The starting design is a 66-residue minibinder that lays its four-stranded sheet against its target, a DUF3126 family protein from Hyphomicrobiales. All structures and binding outcomes here are computed predictions, with nothing measured experimentally.

Target sequence: MQQARQINRLRRRVLKPEEIRKLEAYLKRTFNQSMVVKARPKKDESAEVYLGDEFLGVVFRDEEDGELSYNFSMAILDIDL

Starting binder sequence: GPPLRKIYINAKMTREEIEAYVKAVKASPETEEADLDTVGPGKKAFLLNVYLKDGRMLLILIRVID

Structure prediction before any mutation:
Amino acid sequence: MQQARQINRLRRRVLKPEEIRKLEAYLKRTFNQSMVVKARPKKDESAEVYLGDEFLGVVFRDEEDGELSYNFSMAILDIDL
Amino acid sequence: GPPLRKIYINAKMTREEIEAYVKAVKASPETEEADLDTVGPGKKAFLLNVYLKDGRMLLILIRVID
Repeated sequence: MQQARQINRLRRRVLKPEEIRKLEAYLKRTFNQSMVVKARPKKDESAEVYLGDEFLGVVFRDEEDGELSYNFSMAILDIDL
Repeated sequence: GPPLRKIYINAKMTREEIEAYVKAVKASPETEEADLDTVGPGKKAFLLNVYLKDGRMLLILIRVID
């Protein structure tokens, strides 16, 4: 009982404003100056990624193997090709 | 080696399929907890987080079709 609540609280690492700023800077220099990373209203391990005003996908914070990384996922439909 | 802790999945579903899928996931004996939230504008995409009893987490980004 108490262990599950403590584990959830300790394992849920919210994306910090500093991380969001760094992710946005990385995406801007790597892809396009119009890339934006926005915190979600439900602050959790993920943030939204945009090109200008167009939603692209989600970036997730990942630290499960003792290494911090970030995964950007974008679903591309065949109708959009 | 140990199982993957996070599994990243992209999916496309109608709204009806999303409803059915979430119900099935929540009913599965393998599921500890599942959360569905919108991402992006216009409710055109959802993030489904599934916490499995064996310690894996599925992060399912669902793009709505239709």

At the centre of the interface, binder Tyr8, Leu47 and Leu59 gather around target Phe60, while binder Val39 and Pro41 rest against target Phe55. Salt bridges line the rim, joining binder Lys6 to target Glu45, binder Lys12 to target Asp78, binder Asp37 to target Arg40 and Lys42, and binder Arg63 to target Asp80.

Each variant makes one or more swaps in the working design, the best binder so far, and is compared with it.

## Variant 1: position 6

The swap p.Lys6Gln is predicted to make the binder bind worse. In the first strand, binder Lys6 pairs with target Glu45 and hydrogen bonds to the backbone of target Arg61. With glutamine, no reliable binding arrangement emerges. A neutral amide cannot form the salt bridge, which may matter in this setting. The starting design stays.

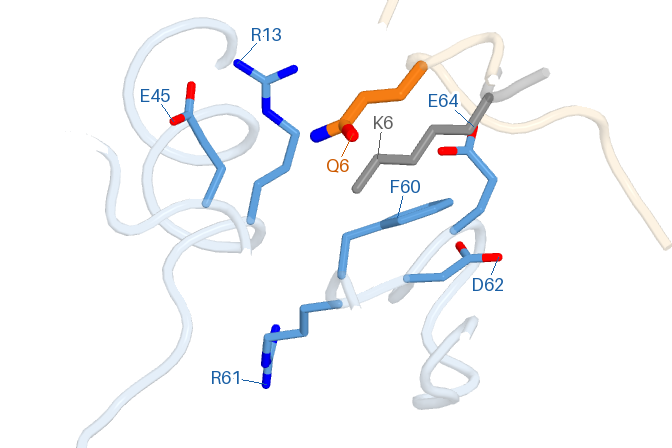
The p.Lys6Gln swap, with the old side chain in gray, the new one in orange, and target residues including Arg13, Glu45 and Arg61 in blue. Each close-up shows one of several predicted models, with close polar atoms joined by dashes; the description keeps to bonds found in a majority of the models.

## Variant 2: position 11

With p.Ala11Ser, the binder is expected to bind more loosely. Binder Ala11, in the first strand, has no lasting contact with the target, yet adding a hydroxyl leaves the binder's placement uncertain. The contacts do not explain this result, and alanine is kept.

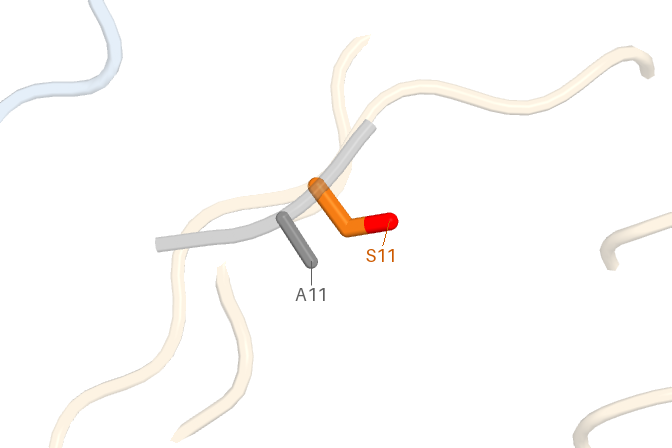
The p.Ala11Ser swap, with no target residue near enough to show.

## Variant 3: positions 6, 41 and 49

Prediction places p.Lys6Gln/p.Pro41Thr/p.Asn49Glu above the working design. The binder shifts on the target. Its Gln6 gives up the salt bridge but keeps the bond to the target Arg61 backbone, and now lies against target Arg13 and hydrogen bonds to it. In a binder loop, Thr41 only grazes target Tyr50, where proline covered both Tyr50 and Phe55. In the third strand, binder Asn49 brushed target Asp44, whereas Glu49 sits near the like charge of target Glu45.

Elsewhere, binder Asp37 meets target Lys43 and binder Tyr51 bonds to target Glu45. Since p.Lys6Gln alone fares worse, the gain appears to depend on its companions, though neither is isolated. All three swaps are carried forward.

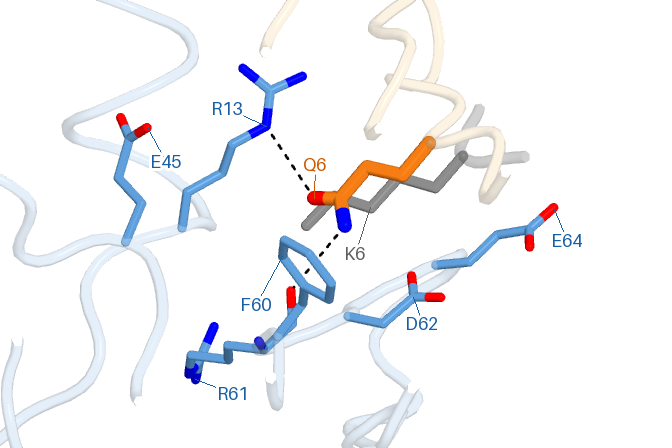
The p.Lys6Gln swap beside target Arg13, Glu45, Phe60 and Arg61.

## Variant 4: position 57

Once p.Met57Ile is made, the binder is predicted to grip far more tightly than the working design. In the fourth strand, binder Met57 lies against target Arg13, which isoleucine touches only lightly. That arginine gains a salt bridge with binder Glu49 and a hydrogen bond with binder Tyr51, which lets go of target Glu45. The shorter, branched side chain suits a strand and plausibly leaves the arginine room to reach these partners. The swap is kept.

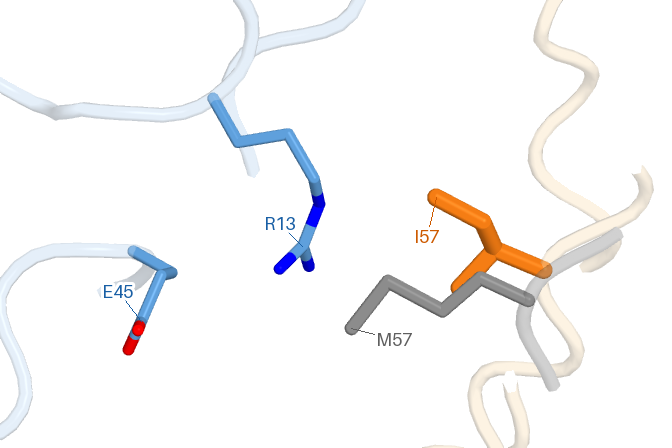
The p.Met57Ile swap beside target Arg13 and Glu45.

## Variant 5: position 8

Against the target, p.Tyr8Phe is computed to perform far worse than the working design. The ring still sits on target Phe60 and Asn71 and also reaches Ser73, but without its hydroxyl it cannot bond to target Asp62. Binder Gln6 and Glu49 also lose their polar links to target Arg13, and binder Lys12 comes off target Leu77. The hydroxyl probably helps align the first strand, so its loss is felt at a distance. Tyrosine stays.

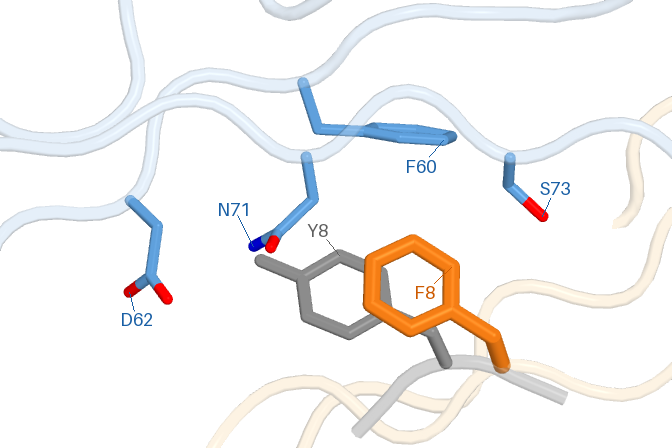
The p.Tyr8Phe swap among target Phe60, Asp62, Asn71 and Ser73.

## Variant 6: positions 37, 59 and 63

Together, p.Asp37Tyr/p.Leu59Arg/p.Arg63Ile make predicted binding far worse. No dependable complex is obtained. The swaps remove the charges that pair with target Arg40 and Asp80, and introduce one where binder Leu59 touches target Phe60. Any of these could be costly, and their effects cannot be separated. None is kept.

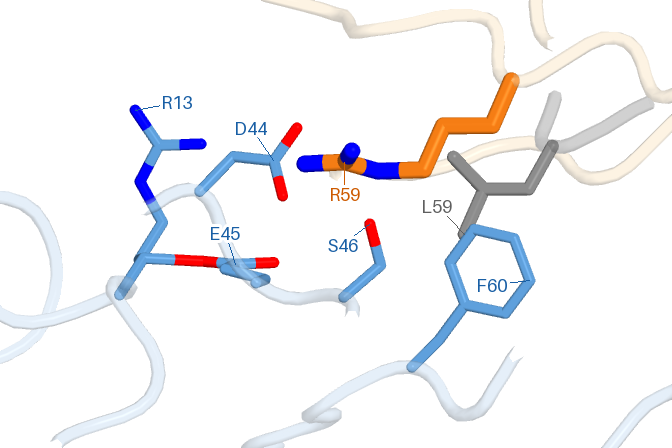
The p.Leu59Arg swap near target Arg13, Glu45 and Phe60.

## Variant 7: position 49

With p.Glu49Tyr, the binder is expected to bind far more loosely. Binder Glu49 pairs with target Arg13 while lying close to target Glu45. Tyrosine would relieve that repulsion, but the variant has no well-defined position on the target. A bulky ring may fit poorly among these charged side chains. Glutamate is retained.

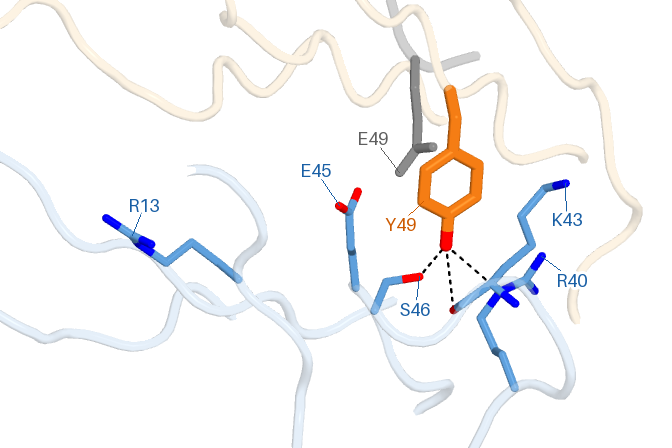
The p.Glu49Tyr swap near target Arg13, Lys43 and Glu45.

## Variant 8: position 6

Prediction places p.Gln6Trp far below the working design. Binder Gln6 hydrogen bonds to target Arg13 and to the target Arg61 backbone, and with tryptophan the binding arrangement becomes uncertain. The large, rigid indole probably cannot reproduce the bonds of a slim amide that both donates and accepts. Glutamine remains.

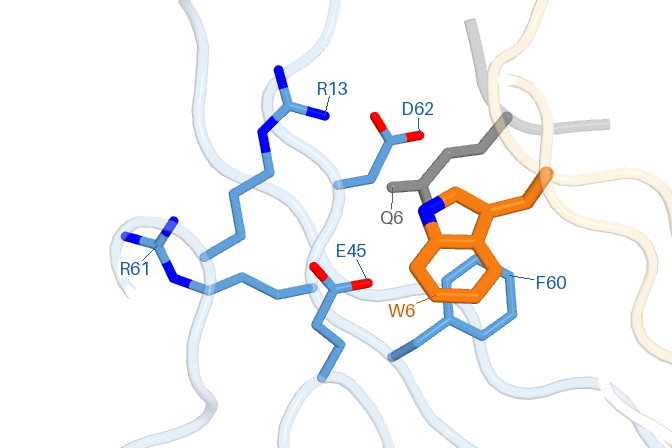
The p.Gln6Trp swap beside target Arg13, Phe60 and Arg61.

## Variant 9: position 47

Once p.Leu47Tyr is made, the modelled grip is far looser than that of the working design. Binder Leu47 projects from the third strand onto target Phe60, and the tyrosine variant cannot be placed reliably. Either the ring's bulk or its polar hydroxyl could disturb this hydrophobic contact. Leucine stays.

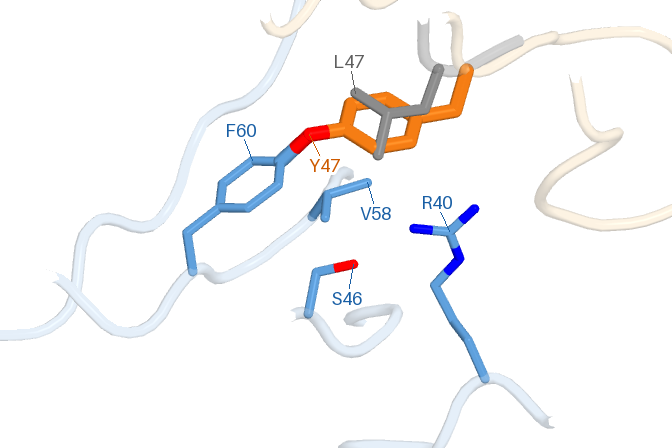
The p.Leu47Tyr swap near target Arg40, Val58 and Phe60.

## Variant 10: position 61

The p.Leu61Val variant is predicted to perform far worse than the working design. In the fourth strand, binder Leu61 now rests on target Met74 and Ala75, whereas valine yields no convincing complex. Valine is also hydrophobic, but it is shorter and branches nearer the backbone, so it probably fills this space poorly. The swap is dropped.

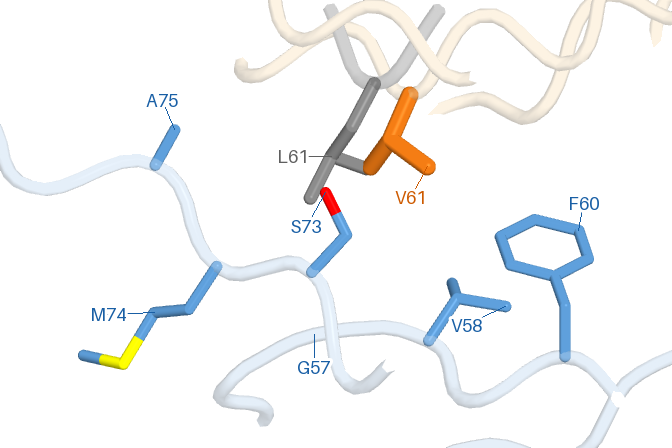
The p.Leu61Val swap near target Val58, Ser73, Met74 and Ala75.

## Variant 11: position 47

The swap p.Leu47Phe makes computed binding far worse. Replacing the leucine that meets target Phe60 again leaves the binder's position unresolved. Phenylalanine has no hydroxyl, so the problem it shares with tyrosine is probably the size and flat shape of the ring. The working design is unchanged.

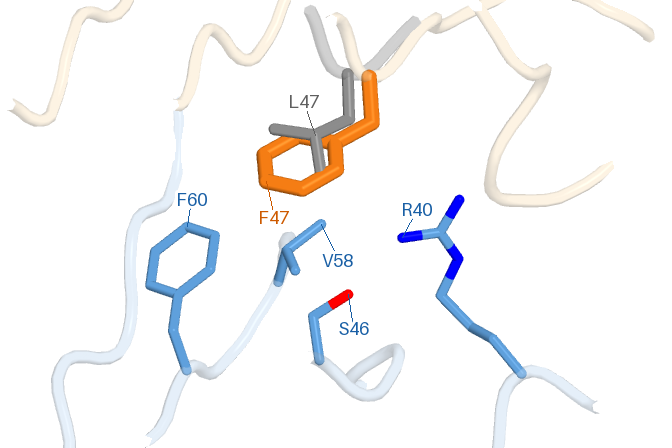
The p.Leu47Phe swap near target Ser46, Val58 and Phe60.

## Variant 12: position 12

With p.Lys12Ala, the binder is predicted to bind far more tightly. In the first strand, binder Lys12 touches target Leu77 and pairs with target Asp78, and alanine keeps only the leucine contact. Binder Leu61 gains contact with target Ser73, while binder Glu49 loses its salt bridge to target Arg13.

The contacts alone do not account for so large a gain. Exposed salt bridges often contribute little because water competes for the charges, and a small side chain may let the sheet settle more snugly. The swap joins the working design.

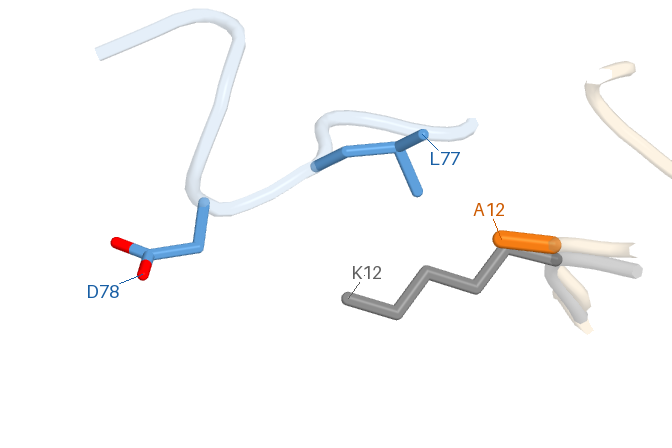
The p.Lys12Ala swap beside target Leu77 and Asp78.

## Variant 13: positions 3, 39 and 63

Prediction ranks p.Pro3Asp/p.Val39Phe/p.Arg63Val far below the working design. Beforehand, binder Pro3 skims target Arg9 and Asp65, binder Val39 nestles against target Phe55 and Val58, and binder Arg63 engages target Ala75, Leu77 and Asp80. Afterward, no trustworthy arrangement is found. Crowding at binder loop position 39 and loss of the arginine's reach and charge are plausible causes, but neither is tested alone. The swaps are set aside.

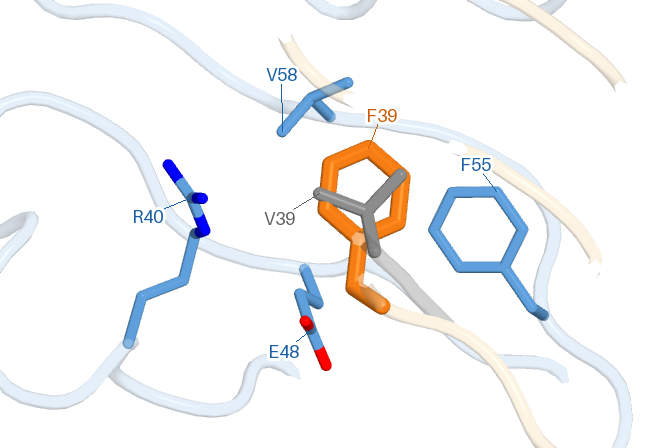
The p.Val39Phe swap among target Arg40, Glu48, Phe55 and Val58.

## Variant 14: positions 5, 41 and 59

Once p.Arg5Lys/p.Thr41Pro/p.Leu59Asn is made, the binder is expected to grip about as tightly as the working design. Binder Arg5 pairs with target Glu64, whereas lysine finds no steady partner. Proline trades threonine's light touch on target Tyr50 for contact with target Phe55, and asparagine lies against target Phe60 as leucine did. The effects may each be small, or they may cancel. The working design stays as it is.

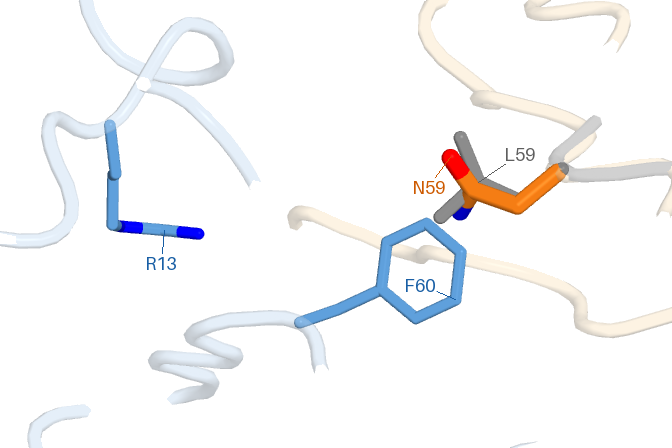
The p.Leu59Asn swap beside target Arg13 and Phe60.

## Variant 15: positions 6, 8 and 10

The p.Gln6His/p.Tyr8Thr/p.Asn10Val variant is computed to perform far worse than the working design. Binder His6 leans on target Phe60 in place of bonding to target Arg13 and Arg61. Binder Thr8 scarcely reaches target Phe60 and Ser73 and lacks the bond to target Asp62, while binder Val10 keeps the contact with target Ala75.

Binder Leu4, Leu47 and Tyr51 also come away from target Arg9, Phe60 and Leu10, respectively. New contacts with target Glu45, Glu48 and Phe55 do not compensate. The result is consistent with the single swaps at binder positions 6 and 8, and nothing is carried forward.

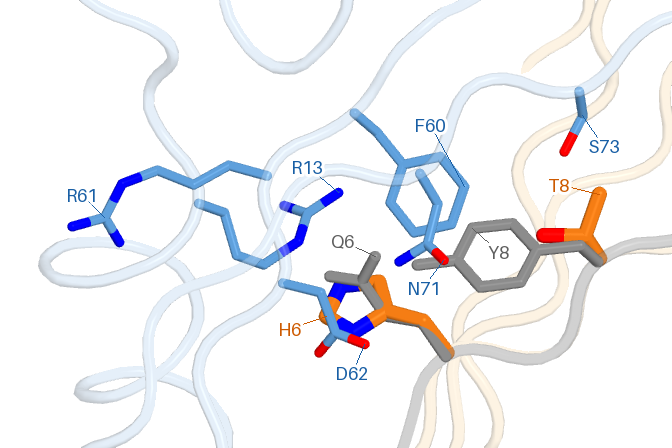
The p.Gln6His/p.Tyr8Thr swaps near target Arg13, Phe60, Arg61 and Asp62.

## Variant 16: positions 5, 49 and 61

Together, p.Arg5Lys/p.Glu49Asp/p.Leu61Ile make predicted binding far worse. Binder Lys5 again lacks the link to target Glu64. Binder Asp49 pairs with target Arg40 and touches Lys43 instead of lying near Glu45. Binder Ile61 meets target Phe55 and Val58 instead of Ser73, Met74 and Ala75.

The binder shifts, gaining contacts around target Lys43, Glu48 and Tyr50 but losing those from its Leu4, Gln6 and Tyr8 to target Arg9, Arg61 and Asp62. Chemically conservative swaps can thus add up to a different fit, though no single one can be blamed here. None is kept.

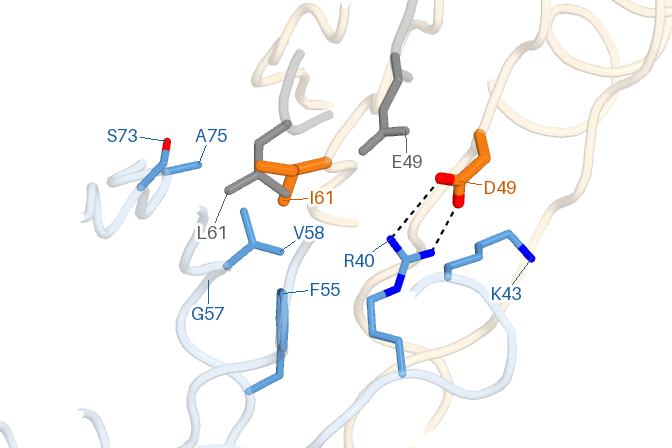
The p.Glu49Asp/p.Leu61Ile swaps near target Arg40, Lys43, Phe55 and Val58.

## The resulting design

The best design overall is variant 12, which carries p.Lys6Gln/p.Lys12Ala/p.Pro41Thr/p.Asn49Glu/p.Met57Ile. It is predicted to bind far better than the start, and its interface is modelled with confidence.

Final binder sequence: GPPLRQIYINAAMTREEIEAYVKAVKASPETEEADLDTVGTGKKAFLLEVYLKDGRILLILIRVID

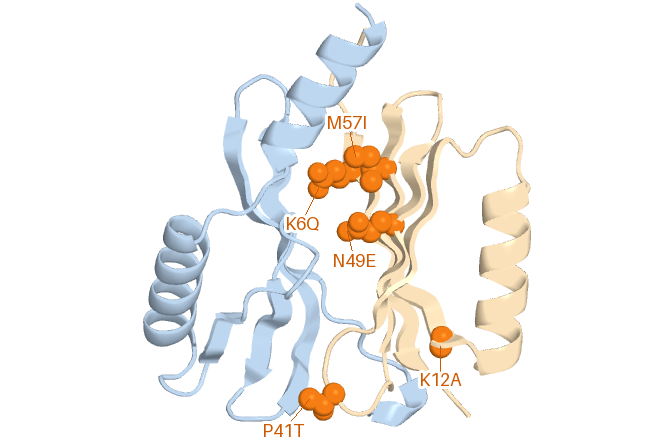
The whole final complex, with the target in pale blue, the binder in pale orange, and side chains that differ from the start as orange spheres.

## What this target wants

The predictions favor a closely fitted hydrophobic centre held in place by hydrogen bonds. Binder position 8 does best with tyrosine, whose ring covers target Phe60 and whose hydroxyl reaches target Asp62. Leucine suits binder position 47, against target Phe60, and position 61, against target Ser73 to Ala75. Alongside binder Thr41 and Glu49, glutamine at position 6 links target Arg13 and the Arg61 backbone.

Toward the rim, the predictions favor compact side chains: alanine at binder position 12 beside target Leu77, and isoleucine at 57 beside target Arg13. The best design also keeps binder Asp37 and Arg63 opposite target Arg40 and Asp80, and binder Val39 on target Phe55 and Val58, although these are varied only in combination.

The changes to avoid, by these predictions, are aromatic rings at binder positions 6, 47 and 49, loss of the hydroxyl at 8, serine at 11, and valine, or possibly isoleucine, at 61. Preserving the central fit appears to matter more than keeping every salt bridge at the edge.